User: The target is a putative acyl-CoA thioester hydrolase: MQKKKKFSRESLVTMTELVLPNDTNTLNNLMGGRLMHWMDIVSAIAAQKHSNRIVVTASADSISFGNPIQLGNVVTLRAHVTRAFNSSMEVHIMVSAEDIPSGKKVDTNRAFFTFVAVDQSGRPIDVPEVVPETEEEKELYASALRRRQLRLVLAKRMKPEEATELRSIFYPDEALATAEADTKAKK

The starting design is a 66-residue minibinder: LEISYSVSPNEDGDLYLSVEIAKPASVSNDEDDELAYVASLSPEELQEDKDTSFELADELAEEQYQ

Computed backbone of the complex, before any changes:
Amino acid sequence: MQKKKKFSRESLVTMTELVLPNDTNTLNNLMGGRLMHWMDIVSAIAAQKHSNRIVVTASADSISFGNPIQLGNVVTLRAHVTRAFNSSMEVHIMVSAEDIPSGKKVDTNRAFFTFVAVDQSGRPIDVPEVVPETEEEKELYASALRRRQLRLVLAKRMKPEEATELRSIFYPDEALATAEADTKAKK
Amino acid sequence: LEISYSVSPNEDGDLYLSVEIAKPASVSNDEDDELAYVASLSPEELQEDKDTSFELADELAEEQYQ
Repeated sequence: MQKKKKFSRESLVTMTELVLPNDTNTLNNLMGGRLMHWMDIVSAIAAQKHSNRIVVTASADSISFGNPIQLGNVVTLRAHVTRAFNSSMEVHIMVSAEDIPSGKKVDTNRAFFTFVAVDQSGRPIDVPEVVPETEEEKELYASALRRRQLRLVLAKRMKPEEATELRSIFYPDEALATAEADTKAKK
Repeated sequence: LEISYSVSPNEDGDLYLSVEIAKPASVSNDEDDELAYVASLSPEELQEDKDTSFELADELAEEQYQ
């Protein structure tokens, strides 16, 4: 039986939130845990749309806090599935904040969440493959394997020599030789 | 259940959080390690791990902002 495929764009989810006093700390900045909770919700919805299953959050990577989001800002969260593995999915989420009176808008955060699709008993279940269409989607698709392998290596579930996408980090001389070969084959 | 996380500065000094929420119950080279752990956790245990990660995000954001 052939495995089902879905375009990356079919999982796109947008959510808009208004930052209220209960969402902020004493400096009127959106609490980081509140932002992460919104990101988890939006990303989970994207993974559910791709898999048509209940999903469980396995990890969240590269969440930054460099651009504070203030009371009264309007926060837009956009998420989509970049790549699926057997039962797991990577979701890319982008966050922006807008001060409506001034019209000032800032891209504040990007992150990657990993979800696993499960059945009603909590057992993992296979999900459709992702088909990237745009150049950005193709780049996210290709680099998703590198992000997965790095996570598995850091968790000691994959040996560095098995992480083919990370050769430049662990084996600089081999990565240079591989890059030359890849250039010839690719072009 | 212990939550695994890392915090890394980038070139500009911004802090990046990475957190593992559904950790494998056992170590394996199998592609399905995440699946085995997910199957063994109750919904309450998963939510507890998420709540812990949200508290960590609160702490890191406070540190970064001030």

How does it sit on the target?

Advisor: The structures are predicted and the binding changes computed from them; neither is measured. The binder's second strand pairs with the target's backbone at Ala58, Ala60, Ser62 and Ile63. Its second helix lies across target Gly32, Gly33, Met36 and Phe65, while its first helix reaches target Val116, Pro124 and Arg148.

User: Binder Ala57 rests against target Gly32, Met36 and Phe65. Which way does binding move with Ala57 to Val?

Advisor: Sharply downward, in the prediction, so the starting design remains the running best. The variant has no reliable placement on the target. Alanine probably fills a space too tight for a branched side chain.

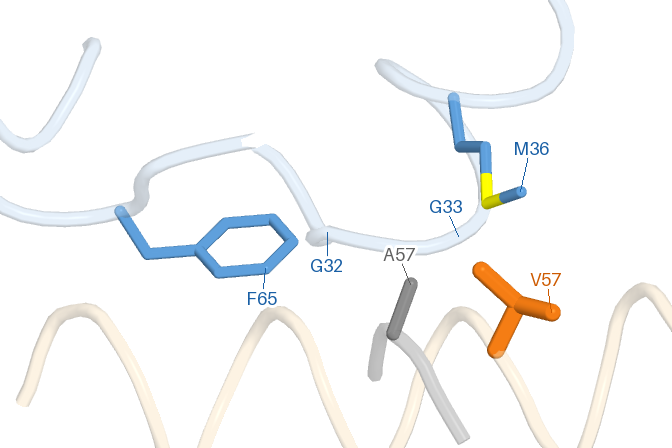
Ala57 to Val is overlaid on the earlier pose, with the old side chain gray, the new one orange, and target Gly32, Gly33, Met36 and Phe65 blue. In every panel, a dashed line is a polar contact in that particular model; the description keeps to bonds found in a majority of the models.

User: Binder Tyr65 touches target Asn29, Phe65 and Pro68. Would you expect Tyr65 to Ile to loosen the hold?

Advisor: Yes, the predicted hold loosens greatly, and tyrosine stays. No convincing bound arrangement emerges. Isoleucine may be too short to span the surface that the flat ring covers.

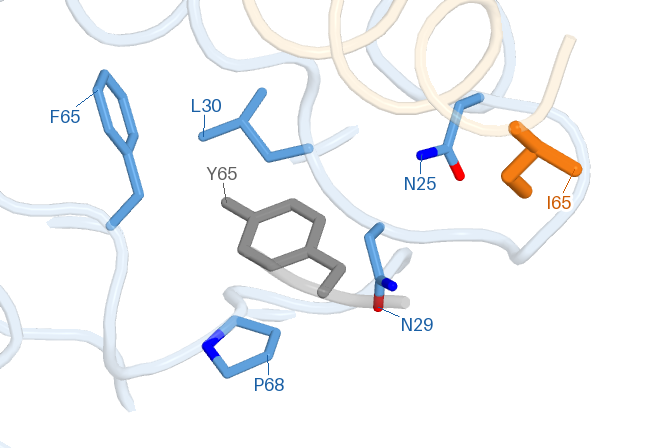
Tyr65 to Ile is laid onto the earlier pose beside target Asn29, Phe65 and Pro68.

User: Binder Asp58 hydrogen-bonds to the backbone of target Gly32 and Gly33. Does the Asp58 to His variant bind more tightly than the running best?

Advisor: No, modelled binding is far weaker, and the mutation is dropped. The pose is uncertain, but a small carboxylate suits backbone amides near a helix's start, and bulkier histidine probably cannot reproduce that fit.

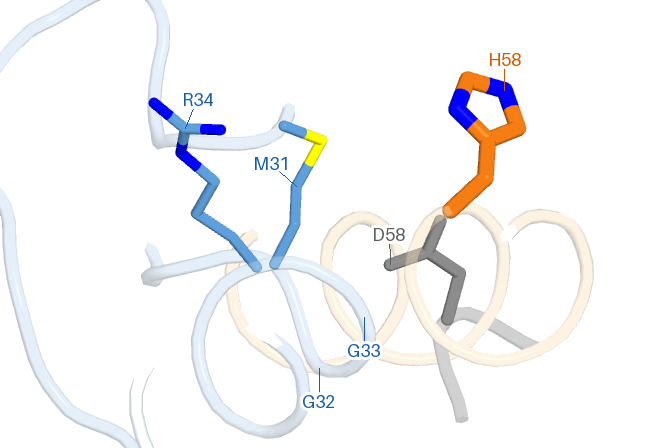
Asp58 to His is superimposed on the earlier pose near target Gly32 and Gly33.

User: Binder Pro24, in a loop, leans on target Arg157, and binder Glu31, in the first helix, grazes target Phe85 and Asn86. Which direction does binding take with Pro24 to Lys plus Glu31 to Gln?

Advisor: Predicted binding deteriorates severely, so neither is kept. There is no dependable pose to inspect. Losing proline's rigidity or adding net positive charge near target arginines could hurt, but the two mutations cannot be separated.

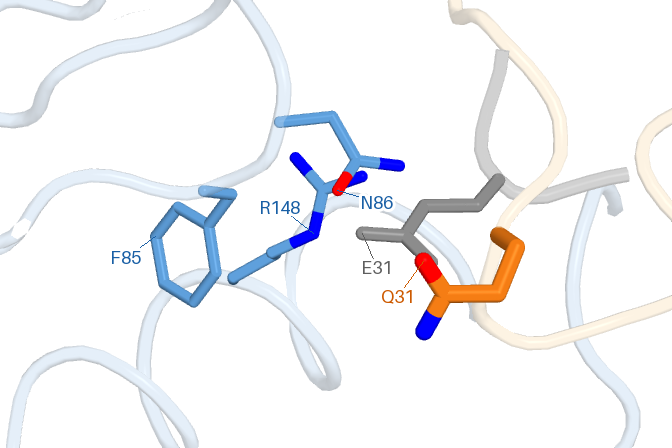
Glu31 to Gln is placed on the earlier pose by target Phe85, Asn86 and Arg148.

User: Binder Asp49, in the second helix, has no consistent target contact. Would Asp49 to Phe loosen the hold?

Advisor: No, it is predicted to tighten it greatly, and this becomes the running best. Phe49 lies against target Thr57 and Ala58, plausibly burying strand surface that a charged aspartate covers poorly. The pose also shifts. Binder Ser18 gains a hydrogen bond to target Asp61, and binder Glu20 a salt bridge to target Arg151, while binder Ala22 loses its backbone bond to target Ala58.

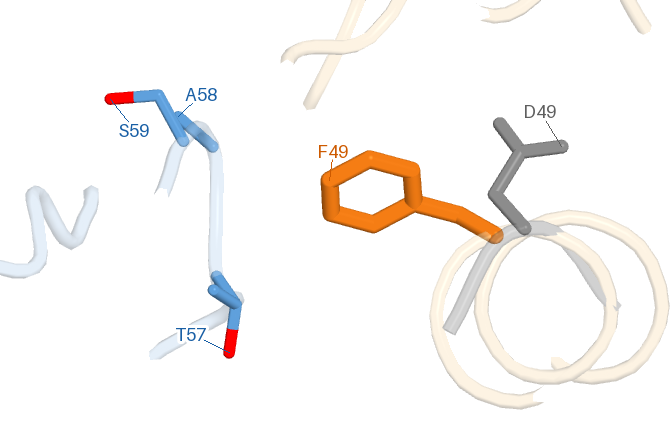
Asp49 to Phe is shown with target Thr57, Ala58 and Ser59.

User: Binder Val19 pairs with and touches target Ala60, and binder Glu31 now forms a salt bridge with target Arg148. Does Val19 to Glu plus Glu31 to Val give tighter binding than the running best?

Advisor: No, computed binding is far weaker, and both are discarded. The binder finds no clear placement. Burying a charge at the strand pairing could be responsible, as could removing the salt bridge.

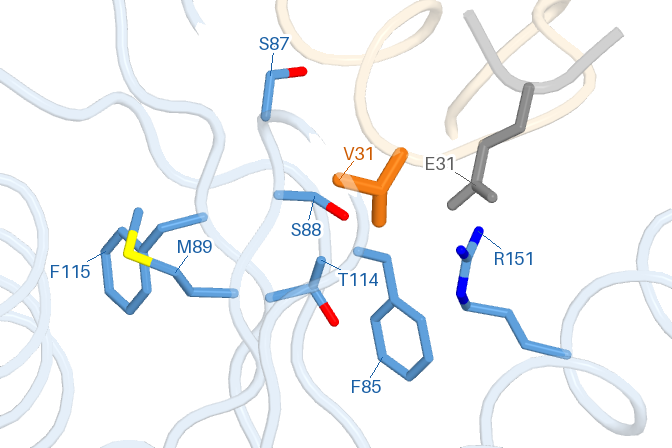
Glu31 to Val is overlaid on the earlier pose near target Phe85, Ser88 and Arg151.

User: Binder Glu11 sits in a loop with no lasting target contact. Which way does Glu11 to Asp move binding?

Advisor: Neither way appreciably, by the prediction, so glutamate stays. Aspartate also finds no regular partner, which probably explains why shortening the side chain matters little.

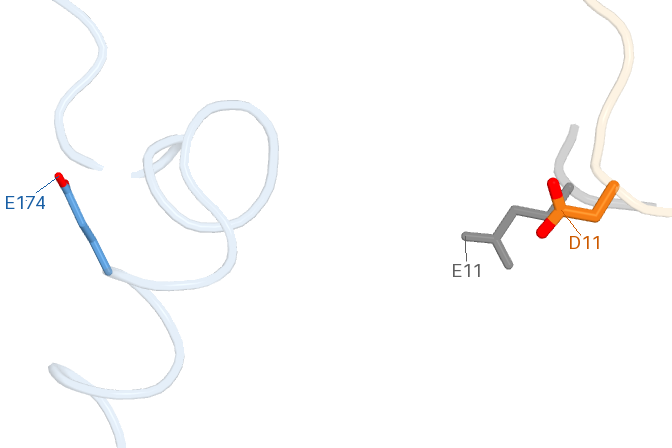
Glu11 to Asp is shown with target Glu174.

User: Binder Asn29, also in a loop, rests on target Arg157. Would you expect Asn29 to Asp to loosen the hold?

Advisor: No, the modelled hold is about the same, and the running best stands. Despite its complementary charge, aspartate only brushes that arginine, and binder Glu20 loses its salt bridge to target Arg151. A nearby opposite charge does not guarantee a pairing.

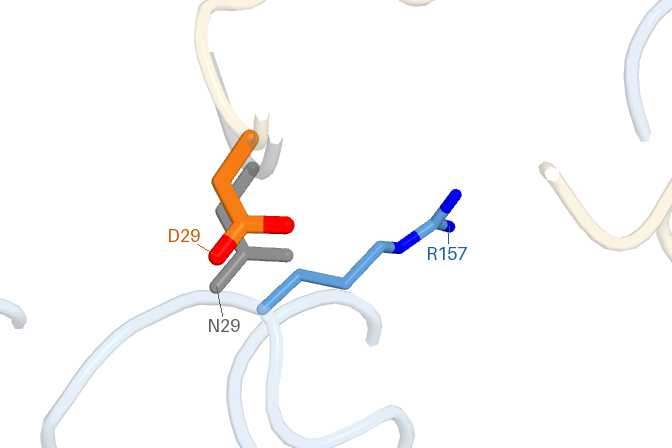
Asn29 to Asp appears beside target Arg157.

User: Binder Leu17 makes backbone hydrogen bonds with target Ser62 and Ile63. Does the Leu17 to Met variant bind more tightly?

Advisor: No, predicted binding is essentially unchanged, so leucine remains. Methionine keeps those bonds and adds packing against target Ile63. The position seems to contribute mainly through its backbone, with either hydrophobic side chain serving.

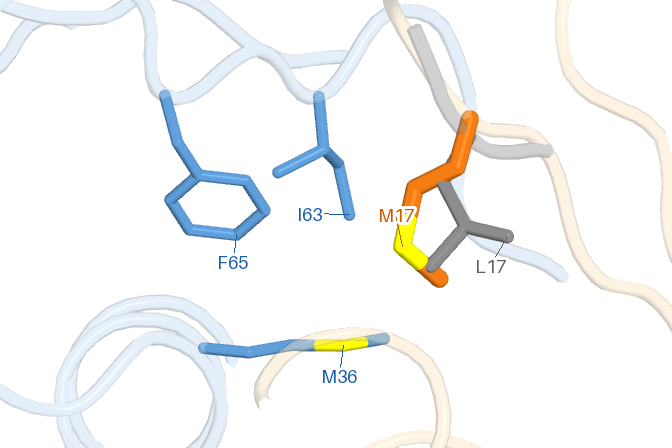
Leu17 to Met is shown among target Met36, Ile63 and Phe65.

User: Binder Ala39 touches target Pro124. Binder Tyr65 contacts target Asn29, Phe65 and Pro68 and hydrogen-bonds to the backbone of target Leu30. Where does binding go with Ala39 to His plus Tyr65 to Met?

Advisor: Downward: predicted binding deteriorates, and neither carries forward. His39 adds hydrogen bonds to the backbone of target Gly122 and Arg123, but Met65 loses target Phe65 and Leu30. Given the isoleucine trial, the missing tyrosine is a likely cause, though histidine may contribute.

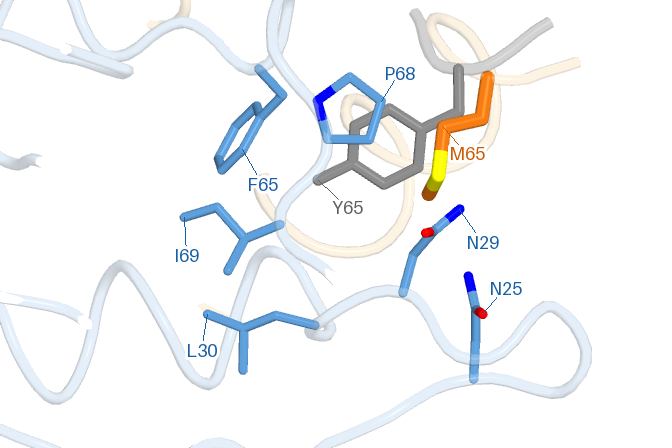
Tyr65 to Met is shown with target Asn29, Leu30, Phe65 and Pro68.

User: Binder Glu34, in the first helix, now forms a salt bridge with target Arg157. Would Glu34 to Trp loosen the hold?

Advisor: No, the computed hold tightens, making this the running best. Trp34 lies against target Ala58 and Arg157. Binder Glu31 takes over the salt bridge, and binder Asp32 gains a hydrogen bond to target Asn86. Aromatic rings sit well against arginine, so the design probably gains packing while preserving the charge pairing.

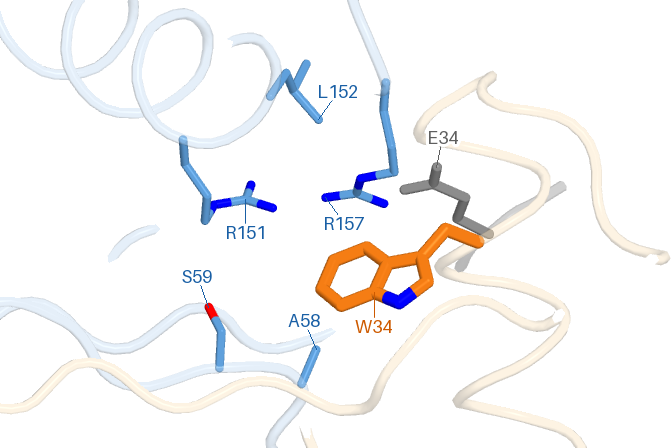
Glu34 to Trp appears with target Ala58, Arg151 and Arg157.

User: Binder Tyr16 lies over target Ser62 and Ser64, and binder Trp34 has those new contacts. Does Tyr16 to Asn plus Trp34 to Phe give tighter binding than the running best?

Advisor: No, expected binding is much the same, and neither is adopted. Asn16 touches target Ser62, Ile63 and Ser64, while Phe34 keeps target Arg157 but loses Ala58. A smaller ring may suffice, although the mutations could also offset each other.

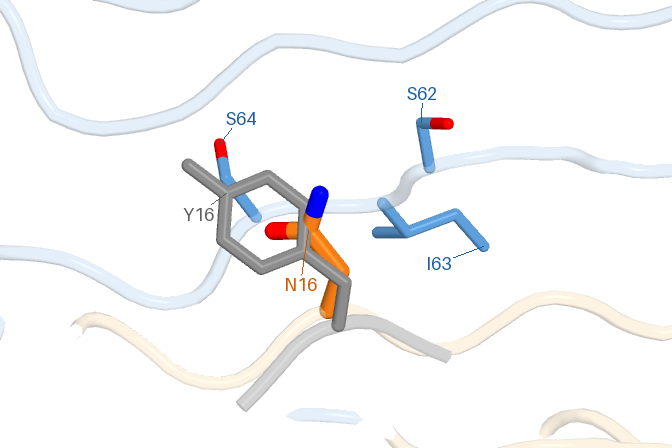
Tyr16 to Asn is shown along target Ser62, Ile63 and Ser64.

User: Binder Pro9, in the first strand, has no regular target contact, and binder Leu60, in the second helix, touches target Phe65. Which way does binding move with Pro9 to Arg plus Leu60 to Val?

Advisor: Upward: predicted binding improves, and both enter the running best. Arg9 finds no stable target partner, and Val60 still meets target Phe65. Binder Leu15 gains a backbone hydrogen bond with that phenylalanine, while binder Ala57 loses contact with it. Removing proline may regularize the sheet, or the smaller valine may let the strands close up; this trial isolates neither.

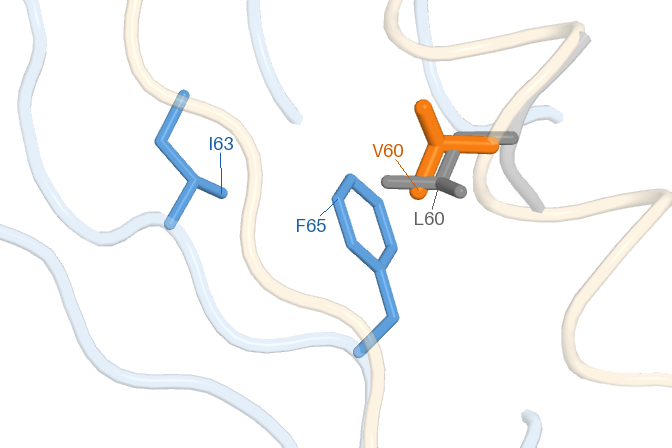
Leu60 to Val is shown beside target Ile63 and Phe65.

User: Binder Glu31 now touches target Arg148 and forms salt bridges with target Arg151 and Arg157. Would you expect Glu31 to Arg to loosen the hold?

Advisor: Yes, the modelled hold loosens, so glutamate stays. Arg31 still touches target Arg148, but brings like charges together and forfeits both bridges. This single mutation suggests that the arginine cluster prefers an acidic partner, consistent with the paired trials involving glutamine and valine here.

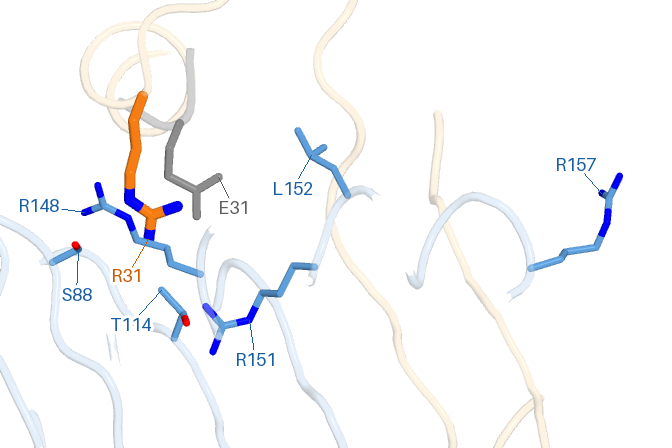
Glu31 to Arg appears among target Arg148, Arg151 and Arg157.

User: Binder Gln64, near the second helix's end, rests on target Phe65. Does the Gln64 to Ile variant bind more tightly?

Advisor: No, computed binding is essentially unchanged, and glutamine is retained. Ile64 touches target Phe65 and Gly66, but binder Tyr65 loses its hydrogen bonds to the backbone of target Gly66 and Asn67. The gains and losses may cancel.

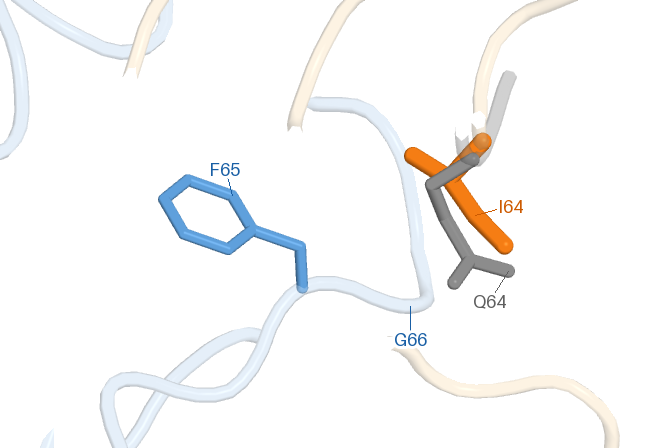
Gln64 to Ile is shown with target Phe65 and Gly66.

User: Binder Glu20, in the pairing strand, touches target Ser59, and binder Val38, in the first helix, touches target Ala58. What direction does binding take with Glu20 to Gln plus Val38 to Leu?

Advisor: Downward: binding is predicted to weaken, so the running best stands. Gln20 adds a hydrogen bond to target Asp61 and reaches target Leu154 and Ala155, while Leu38 moves to target Val116. Meanwhile, binder Val19, Asn29 and Glu31 lose packing on target Ala60, Arg157 and Arg148, respectively. Either mutation might nudge the binder out of a better fit.

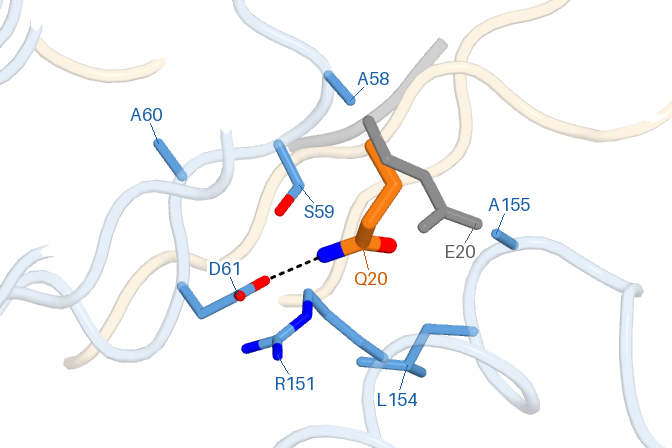
Glu20 to Gln is shown near target Ser59, Asp61, Leu154 and Ala155.

User: Which design is best overall, and what does this target want?

Advisor: The best carries Pro9 to Arg, Glu34 to Trp, Asp49 to Phe and Leu60 to Val, and is predicted to bind far better than the start, with a confidently modelled interface. Its sequence is: LEISYSVSRNEDGDLYLSVEIAKPASVSNDEDDWLAYVASLSPEELQEFKDTSFELADEVAEEQYQ

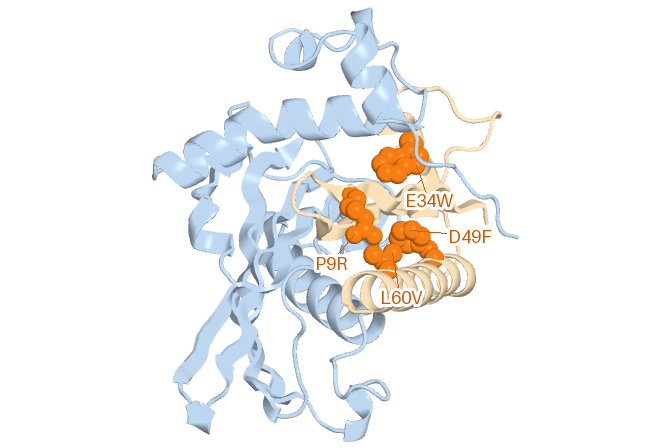
The final complex shows the target in pale blue and the binder in pale orange, with side chains that differ from the start as orange spheres.

The predictions favor a binder strand, Leu15 through Ile21, paired with the target's backbone between Ala58 and Phe65. Beside it, they favor aromatic rings: binder Phe49 over target Thr57 and Ala58, and binder Trp34 against target Arg157. An acidic residue at binder position 31 suits the target's arginine cluster. Along the binder's second helix, they favor small Ala57 against target Gly32 and Met36, Asp58 for the target's glycine backbone, and Tyr65 across target Phe65 and Pro68. Binder Arg9 and Val60 are supported only as a pair.

On the binder, they argue against extra bulk at 57, replacing Asp58 or Tyr65, positive charge at 31 and, less certainly, charge at 19. Added contacts alone do not ensure better predicted binding, especially when they displace existing ones.